# Mutating a nanobody against a bacterial GIY-YIG domain-containing protein

The target is a GIY-YIG domain-containing protein from bacteria.

Target sequence: MTYFVYILLCSDNTYYTGCTNNLDRRLKEHNNSKKGAHYTKIRRPVKLVYKKEFKILKNARRREKEIKNWTRERKKALLKEFE

Starting nanobody: EVQLVESGGGVVQPGGSLRLSCAASGFTIRHNAMYWYRQAAGIERELIASILPGGYTDYVKSVKGRFTISRDNSENTMYLQMNSLRAEDTGLYYCAKNKDDVIVLFSGRNPKYLYWGQGTLVTVSS

In silico complex, binder last:
């Protein structure tokens, strides 16, 4: 089973980090459904700006925790490296 | 191995329609950002449409309302429906996919971070 760690850019230019086994469905939930997270529901639309695939859930959760501990500036720096 | 193969290009009159296809292999399009670019003679490739996981789509102003990007996850194929074609739409059309973990927004992205197809030619002539 594949797991995804992802970063969303919210409408207020803040970031949301999550982990899922179905990225397509989860993104639909964030933007269009009652099942979306409260943080992203009040900051719609949200846009995917980062994803990383993992085969092992433990590794995905470790990456998610790492990214959640980053400052906004660190997240922004990561995204700028690939421009 | 990632491969992208475009098809569906051809010659069409102004006001006409074409549907381009991008058959993908080596990855699953459902969970990836996918793009259409075009290149007119003497001009750099320009990003014209994108589709993200979750179904979010975006377009450059010159094609918005006329072109529709979509995908068929069961066929692992992306499409570009082009309506109300104009002479200035003439060019080589490429599909593209991110090589890395960072997703291109419509602000542009260095071409070296993309996988590219070979292109399919669209000619709009009166």
């Amino acid at each position: 089973m594949t797991y995804f760690v992802y970063i969303l850019l919210c409408s207020d230019n803040t970031y949301y980090t999550g982990c899922t086994n179905n990225l397509d469905r989860r993104l639909k939930e964030h933007n269009n459904s009652k099942k979306g997270a409260h943080y992203t529901k009040i900051r719609r639309p949200v846009k995917l700006v980062y994803k990383k695939e993992f085969k092992i859930l433990k590794n995905a959760r470790r990456r998610e925790k790492e990214i959640k501990n980053w400052t906004r500036e660190r997240k922004k720096a990561l995204l700028k490296e690939f421009e | 191995e990632v491969q992208l193969v475009e098809s569906g290009g051809g010659v069409v009159q102004p006001g006409g329609s074409l549907r381009l296809s991008c058959a993908a292999s080596g990855f699953t399009i459902r969970h990836n950002a996918m793009y259409w670019y075009r290149q007119a003679a003497g001009i750099e490739r320009e990003l014209i449409a994108s589709i993200l996981p979750g179904g979010y789509t975006d377009y450059v102003k010159s094609v918005k309302g006329r072109f529709t990007i979509s995908r068929d996850n069961s066929e692992n194929t992306m499409y570009l429906q082009m309506n109300s074609l104009r002479a200035e739409d003439t060019g080589l059309y490429y599909c593209a996919k991110n090589k890395d973990d960072v997703i291109v927004l419509f602000s542009g992205r260095n071409p070296k971070y993309l996988y590219w197809g070979q292109g399919t030619l669209v000619t709009v002539s009166s």

Nothing here rests on binding measurements; every structure and outcome is a prediction.

## Trial 1: leucine 52 to isoleucine, isoleucine 103 to phenylalanine

For leucine 52 to isoleucine with isoleucine 103 to phenylalanine (numbered sequentially along the nanobody), the model expects binding to fall sharply. The template, meaning the best design so far, remains the starting nanobody.

In CDR2, Leu52 only grazes target Leu48. In CDR3, Ile103 rests against target Leu48, Val49 and Tyr50 and forms a backbone hydrogen bond with Val49. The variant cannot be placed reliably on the target. An aromatic ring may crowd that backbone pairing, though either mutation could be responsible.

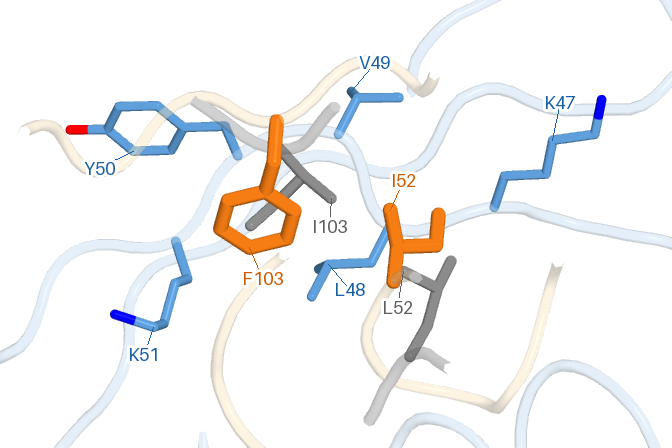
Isoleucine 103 to phenylalanine and leucine 52 to isoleucine, with old side chains gray, new ones orange and target Lys47 through Lys51 blue. Here and below, any dashes link polar atoms that lie close in one sampled model; the text counts only contacts that most of the models share.

## Trial 2: glycine 54 to serine, arginine 109 to asparagine

Introducing glycine 54 to serine and arginine 109 to asparagine is predicted to lower binding greatly. Gly54 in CDR2 hydrogen-bonds through its backbone to target Asp24, while Arg109 in CDR3 lies against target Phe82 and bonds to its backbone. No dependable complex emerges for the variant. Serine may not fit where glycine does, and asparagine may fall short of Phe82.

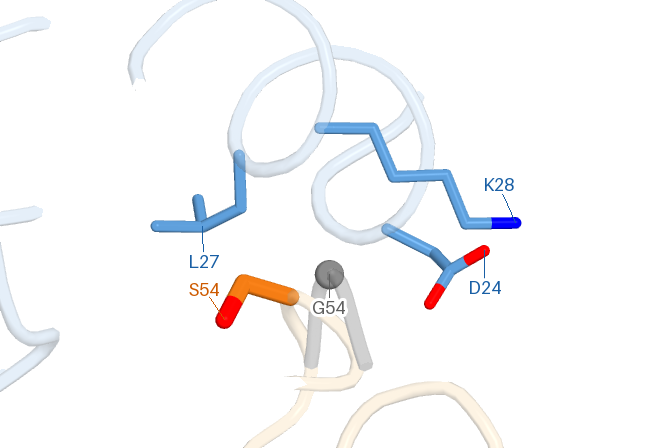
Glycine 54 to serine, overlaid on the template's pose, near target Asp24, Leu27 and Lys28.

## Trial 3: proline 53 to tyrosine, isoleucine 103 to methionine

The model flags proline 53 to tyrosine with isoleucine 103 to methionine as probably far looser than the template. Pro53 in CDR2 nestles against target Leu23 and Leu48, and Ile103 lines the neighboring target strand. The variant's position is uncertain. Compact proline plausibly suits the leucine patch, and beta-branched isoleucine the strand pairing, but their contributions cannot be separated.

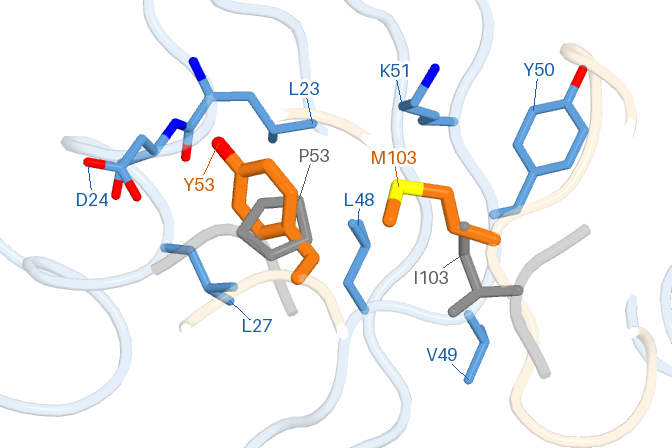
Proline 53 to tyrosine and isoleucine 103 to methionine, with target Leu23, Leu48, Val49 and Tyr50.

## Trial 4: arginine 30 to serine

Predicted binding after arginine 30 to serine is better than the template's, and this variant becomes the template. Both side chains at this CDR1 position contact target Asp24, so the contacts do not explain the gain. Arginine makes no salt bridge there, and its long, flexible side chain may be a cost with little return.

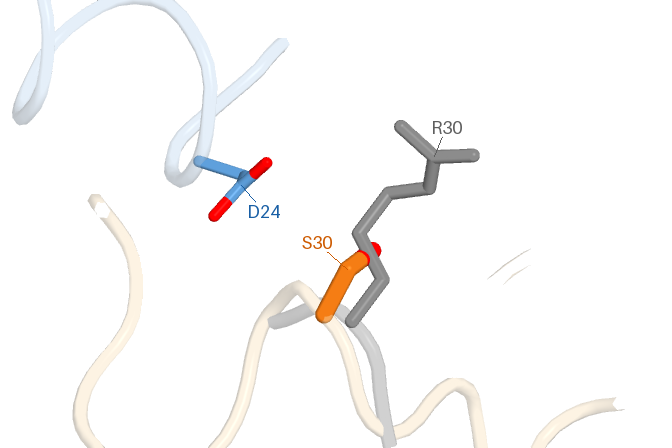
Arginine 30 to serine beside target Asp24.

## Trial 5: asparagine 32 to aspartate, glycine 54 to asparagine

Asparagine 32 to aspartate with glycine 54 to asparagine leaves the modelled hold on the target much looser. Asn32 in CDR1 touches and hydrogen-bonds to target Lys51. The variant has no trustworthy bound arrangement. An acid ought to suit a lysine neighbor, so suspicion falls on the added bulk at binder position 54, although this pair cannot establish that.

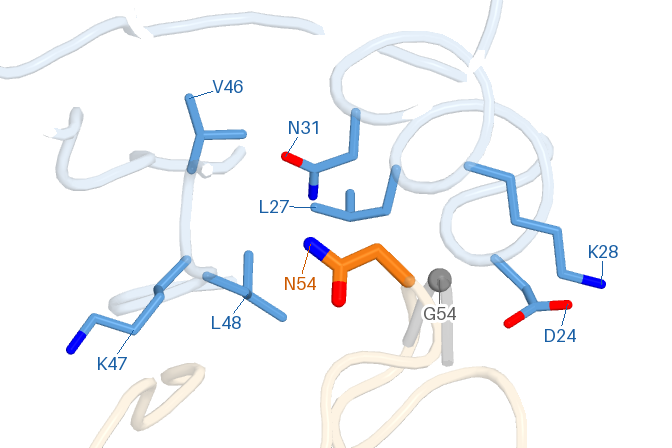
Glycine 54 to asparagine, overlaid on the template's pose, among target Asp24, Leu27, Lys28 and Asn31.

## Trial 6: glycine 54 to valine

With glycine 54 to valine, computed binding appears greatly diminished. The template's backbone bond to target Asp24 brings this part of CDR2 close to a target helix, and the variant finds no convincing placement. This mutation acts alone, suggesting that the site lacks room for a side chain or needs backbone angles that glycine adopts most easily.

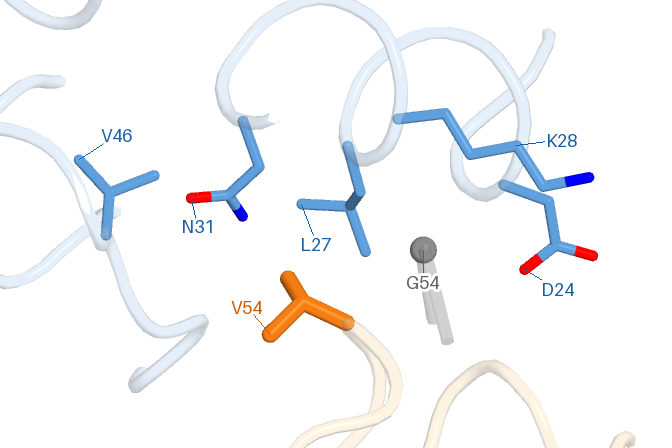
Glycine 54 to valine near target Asp24, Leu27, Lys28 and Val46.

## Trial 7: asparagine 32 to glutamate, glycine 55 to aspartate

For asparagine 32 to glutamate with glycine 55 to aspartate, the model expects binding to rise, and both mutations enter the template.

Glu32 turns the hydrogen bond with target Lys51 into a salt bridge. In CDR2, Gly55 only brushes target Asp24, whereas Asp55 forms a salt bridge with target Lys28. The bridges seem to outweigh repulsion, since Glu32 also lies near target Glu53 and Asp55 near target Asp24. Neither mutation can take sole credit. Elsewhere, binder Tyr56 gains contact with target Pro45 and Ile103 with target Lys51, while His31 leaves target Leu23 and Arg109 loses its hydrogen bond to target Phe82.

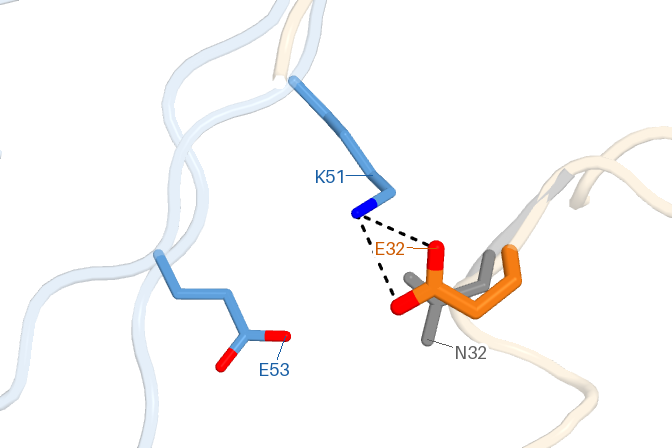
Asparagine 32 to glutamate with target Lys51 and Glu53.

## Trial 8: aspartate 100 to glycine, aspartate 101 to serine

Introducing aspartate 100 to glycine and aspartate 101 to serine is predicted to raise binding, so this CDR3 pair is carried forward.

Gly100 gives up the contact with target Phe82. Ser101 loses the contact and salt bridge with target Lys52, but stays against Tyr50, keeps the backbone pairing with Lys51 and adds a hydrogen bond to that residue's backbone. Binder Ile103 and Leu105 lose touch with target Lys51 and Val49, respectively. Serine's hydroxyl may secure the pairing, or glycine may relax the loop; the trial cannot distinguish these.

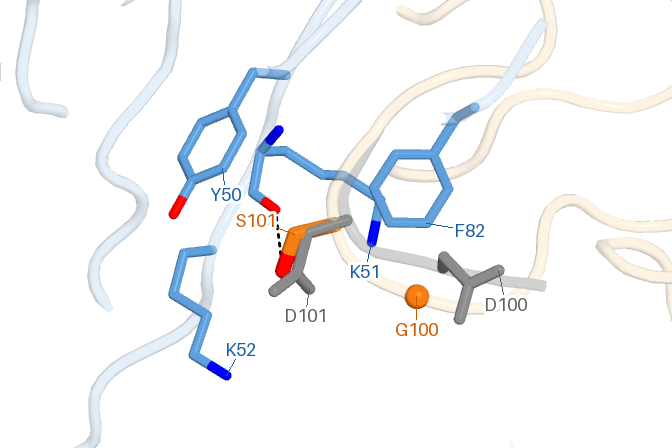
Aspartate 101 to serine and aspartate 100 to glycine, with target Tyr50, Lys51, Lys52 and Phe82.

## Trial 9: glycine 54 to aspartate

The model flags glycine 54 to aspartate as probably far looser than the template. Glycine's backbone bonds to target Asp24, but the variant yields no reliable complex. Charge repulsion could contribute, yet neutral valine also fares badly, so crowding or backbone strain is the more general explanation.

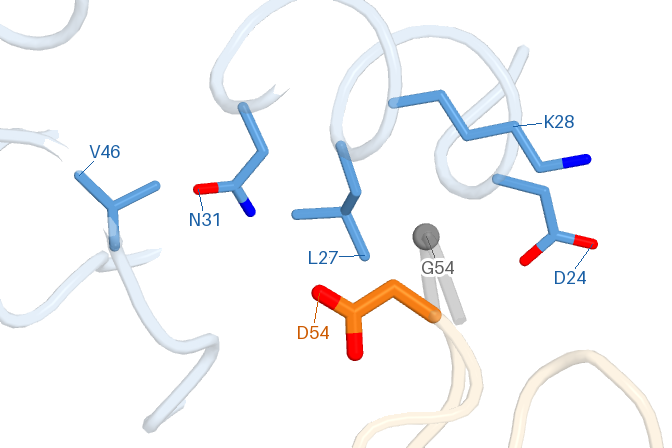
Glycine 54 to aspartate near target Asp24, Leu27, Lys28 and Asn31.

## Trial 10: leucine 52 to tryptophan

Predicted binding after leucine 52 to tryptophan is much worse than the template's. Leu52 skims target Lys47 and Leu48, Trp52 skims only Leu48, and binder Leu105 regains contact with target Val49. These small shifts do not explain the loss. Perhaps the large indole disturbs the shape of CDR2.

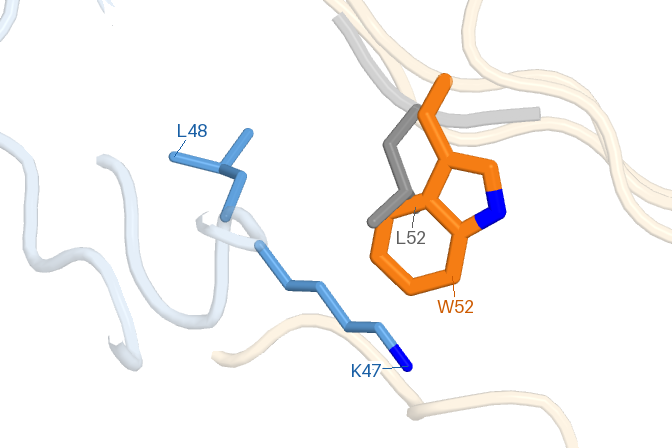
Leucine 52 to tryptophan beside target Lys47 and Leu48.

## Trial 11: serine 30 to asparagine

Serine 30 to asparagine leaves the predicted hold on the target looser. Ser30 sits against target Asp24, whereas Asn30 makes only glancing contact; binder Arg109 meanwhile picks up target Glu83. Since serine outperforms both arginine and asparagine, a small side chain seems to fit best here.

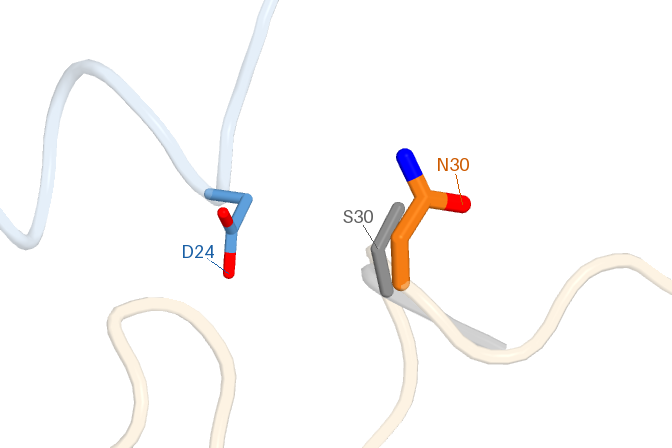
Serine 30 to asparagine beside target Asp24.

## Trial 12: histidine 31 to serine, valine 102 to aspartate

In the presence of histidine 31 to serine and valine 102 to aspartate, modelled binding appears severely diminished. In CDR1, His31 touches target Phe4 and Asn22, while Ser31 keeps only Phe4. In CDR3, Val102 occupies a hydrophobic patch of target Leu78, Leu79 and Phe82. Asp102 instead meets target Tyr50 and forms a salt bridge with Lys52.

Binder Ser101 also loses its Tyr50 contact and its hydrogen bonds to target Lys51, although Phe106 gains target Val49. Burying a charge is costly, so aspartate may pull the loop out of register, but the mutation at 31 could share the blame.

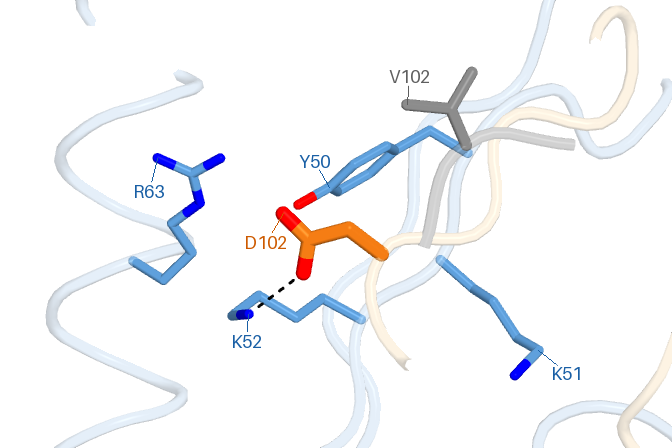
Valine 102 to aspartate, with the template overlaid on the new pose, near target Tyr50, Lys51, Lys52 and Arg63.

## Trial 13: tyrosine 56 to lysine, serine 101 to arginine

For tyrosine 56 to lysine with serine 101 to arginine, the model expects binding to fall steeply. Tyr56 in CDR2 lies against target Pro45 and Lys47, and Ser101 bonds to target Lys51. The variant cannot be positioned with confidence. Both mutations add positive charge facing a lysine-rich strand, making repulsion plausible, and losing the tyrosine ring may also matter.

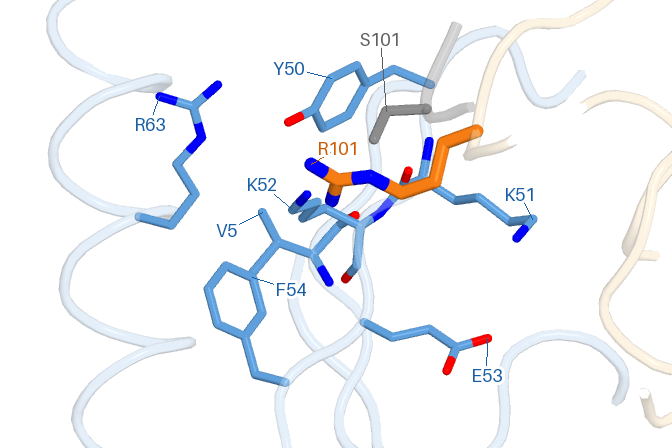
Serine 101 to arginine, overlaid on the template's pose, near target Tyr50, Lys51, Lys52 and Arg63.

## Trial 14: glycine 108 to asparagine

Introducing glycine 108 to asparagine is expected to leave binding about intact, and the template stays. Neither residue at this CDR3 position makes lasting contact with the target, which probably accounts for the tolerance.

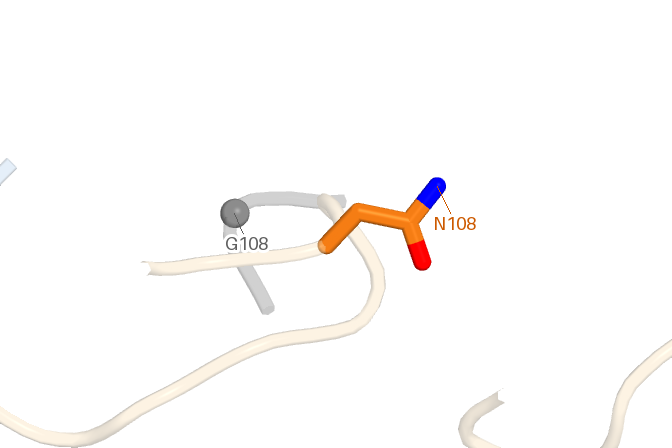
Glycine 108 to asparagine, with the template overlaid on the new pose and no target residue close enough to draw.

## Trial 15: proline 53 to methionine, serine 101 to tryptophan

The model flags proline 53 to methionine with serine 101 to tryptophan as probably much looser than the template. Met53 keeps target Leu48 but trades Leu23 for Lys51, and binder His31 loses target Phe4. Trp101 retains target Tyr50 and the backbone pairing with Lys51, exchanging serine's extra hydrogen bond for contact with Lys52. Losing proline's rigidity may unsettle CDR2 and nearby CDR1, though tryptophan's bulk cannot be ruled out.

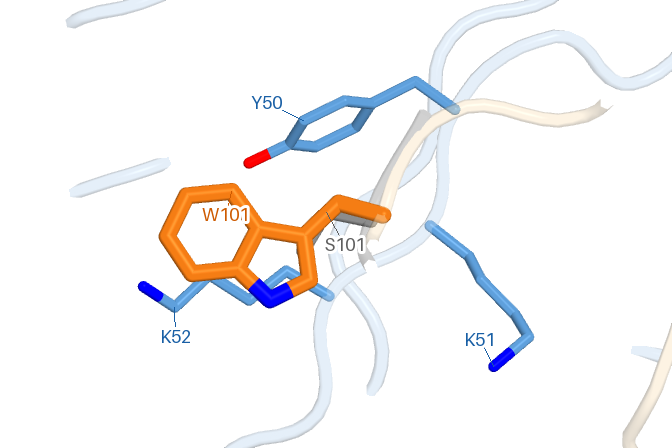
Serine 101 to tryptophan with target Tyr50, Lys51 and Lys52.

## Trial 16: serine 101 to tyrosine

Predicted binding after serine 101 to tyrosine is on par with that of the template, which is retained. Tyr101 preserves the contact with target Tyr50 and the backbone pairing with Lys51. It loses serine's extra hydrogen bond but reaches target Lys52, apparently an even trade.

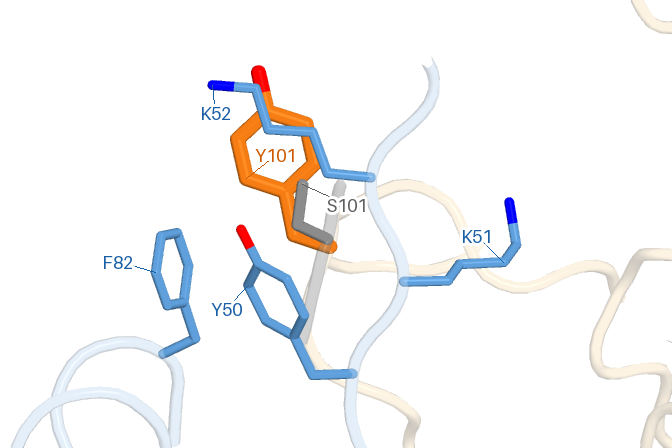
Serine 101 to tyrosine with target Tyr50, Lys51, Lys52 and Phe82.

## Trial 17: serine 101 to tyrosine, glycine 108 to asparagine

Serine 101 to tyrosine with glycine 108 to asparagine leaves the computed hold about as it was, and neither is adopted. Tyr101 makes the same exchange as it does alone. Asn108 now touches target Glu83, but this contact at the end of the chain seems to add little.

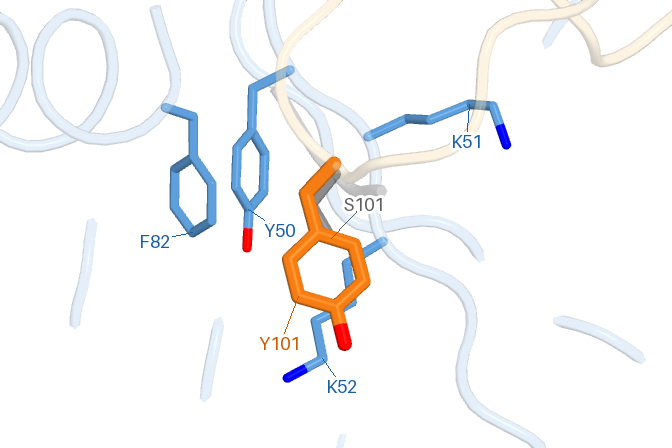
Serine 101 to tyrosine in the paired variant, near target Tyr50, Lys51, Lys52 and Phe82.

## Trial 18: serine 101 to glutamate

With serine 101 to glutamate, predicted binding appears essentially unaffected, so serine stays. Glu101 keeps the backbone pairing with target Lys51 and replaces serine's extra bond with a hydrogen bond to target Tyr50 and a salt bridge to Lys52. The cost of immobilizing glutamate and stripping away its water may cancel those gains.

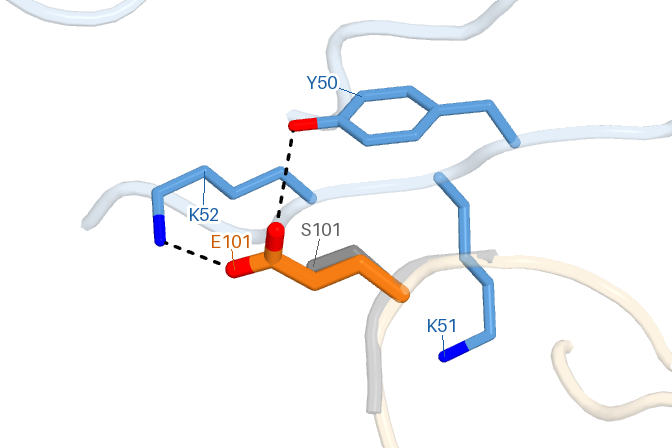
Serine 101 to glutamate with target Tyr50, Lys51 and Lys52.

## The final design

The best design is the template from trial 8. It carries arginine 30 to serine, asparagine 32 to glutamate, glycine 55 to aspartate, aspartate 100 to glycine and aspartate 101 to serine. Its predicted binding is far better than the starting nanobody's, with moderate confidence in the modelled interface.

Final sequence: EVQLVESGGGVVQPGGSLRLSCAASGFTISHEAMYWYRQAAGIERELIASILPGDYTDYVKSVKGRFTISRDNSENTMYLQMNSLRAEDTGLYYCAKNKGSVIVLFSGRNPKYLYWGQGTLVTVSS

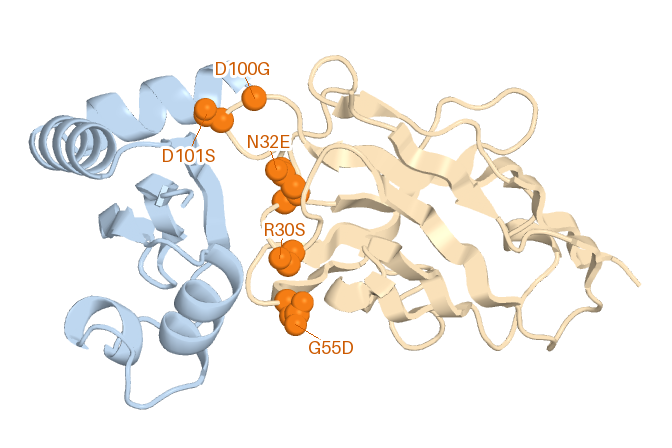
The whole final complex, with the target pale blue, the binder pale orange and side chains that differ from the start as orange spheres.

## What this target wants from a binder

The predictions favor a CDR3 that pairs with the target's strand, joining the backbones of binder positions 101 and 103 to target Lys51 and Val49. Serine, tyrosine and glutamate serve about equally at 101. Hydrophobic, beta-branched residues appear to suit the next positions, with Val102 against target Leu78, Leu79 and Phe82, and Ile103 against target Leu48 and Val49.

In CDR1 and CDR2, the predictions favor a small serine at 30, leucine at 52 and especially glycine at 54. Acids at 32 and 55, facing target Lys51 and Lys28, are favored as a pair. Paired mutations also suggest keeping His31 by target Phe4, Pro53 on target Leu23 and Leu48, and Tyr56 on target Pro45 and Lys47. Binder Arg71, in the framework, forms a salt bridge with target Asp24, and Tyr113 contacts target Phe82, though neither is varied here.

The clearest things to avoid are a side chain at binder position 54 and tryptophan at 52. Less directly, the predictions argue against a charge at 102, larger residues at 53, phenylalanine or methionine at 103, and positive charge facing the target's lysines. A new salt bridge does not by itself improve predicted binding, so preserve the backbone pairing and hydrophobic fit first.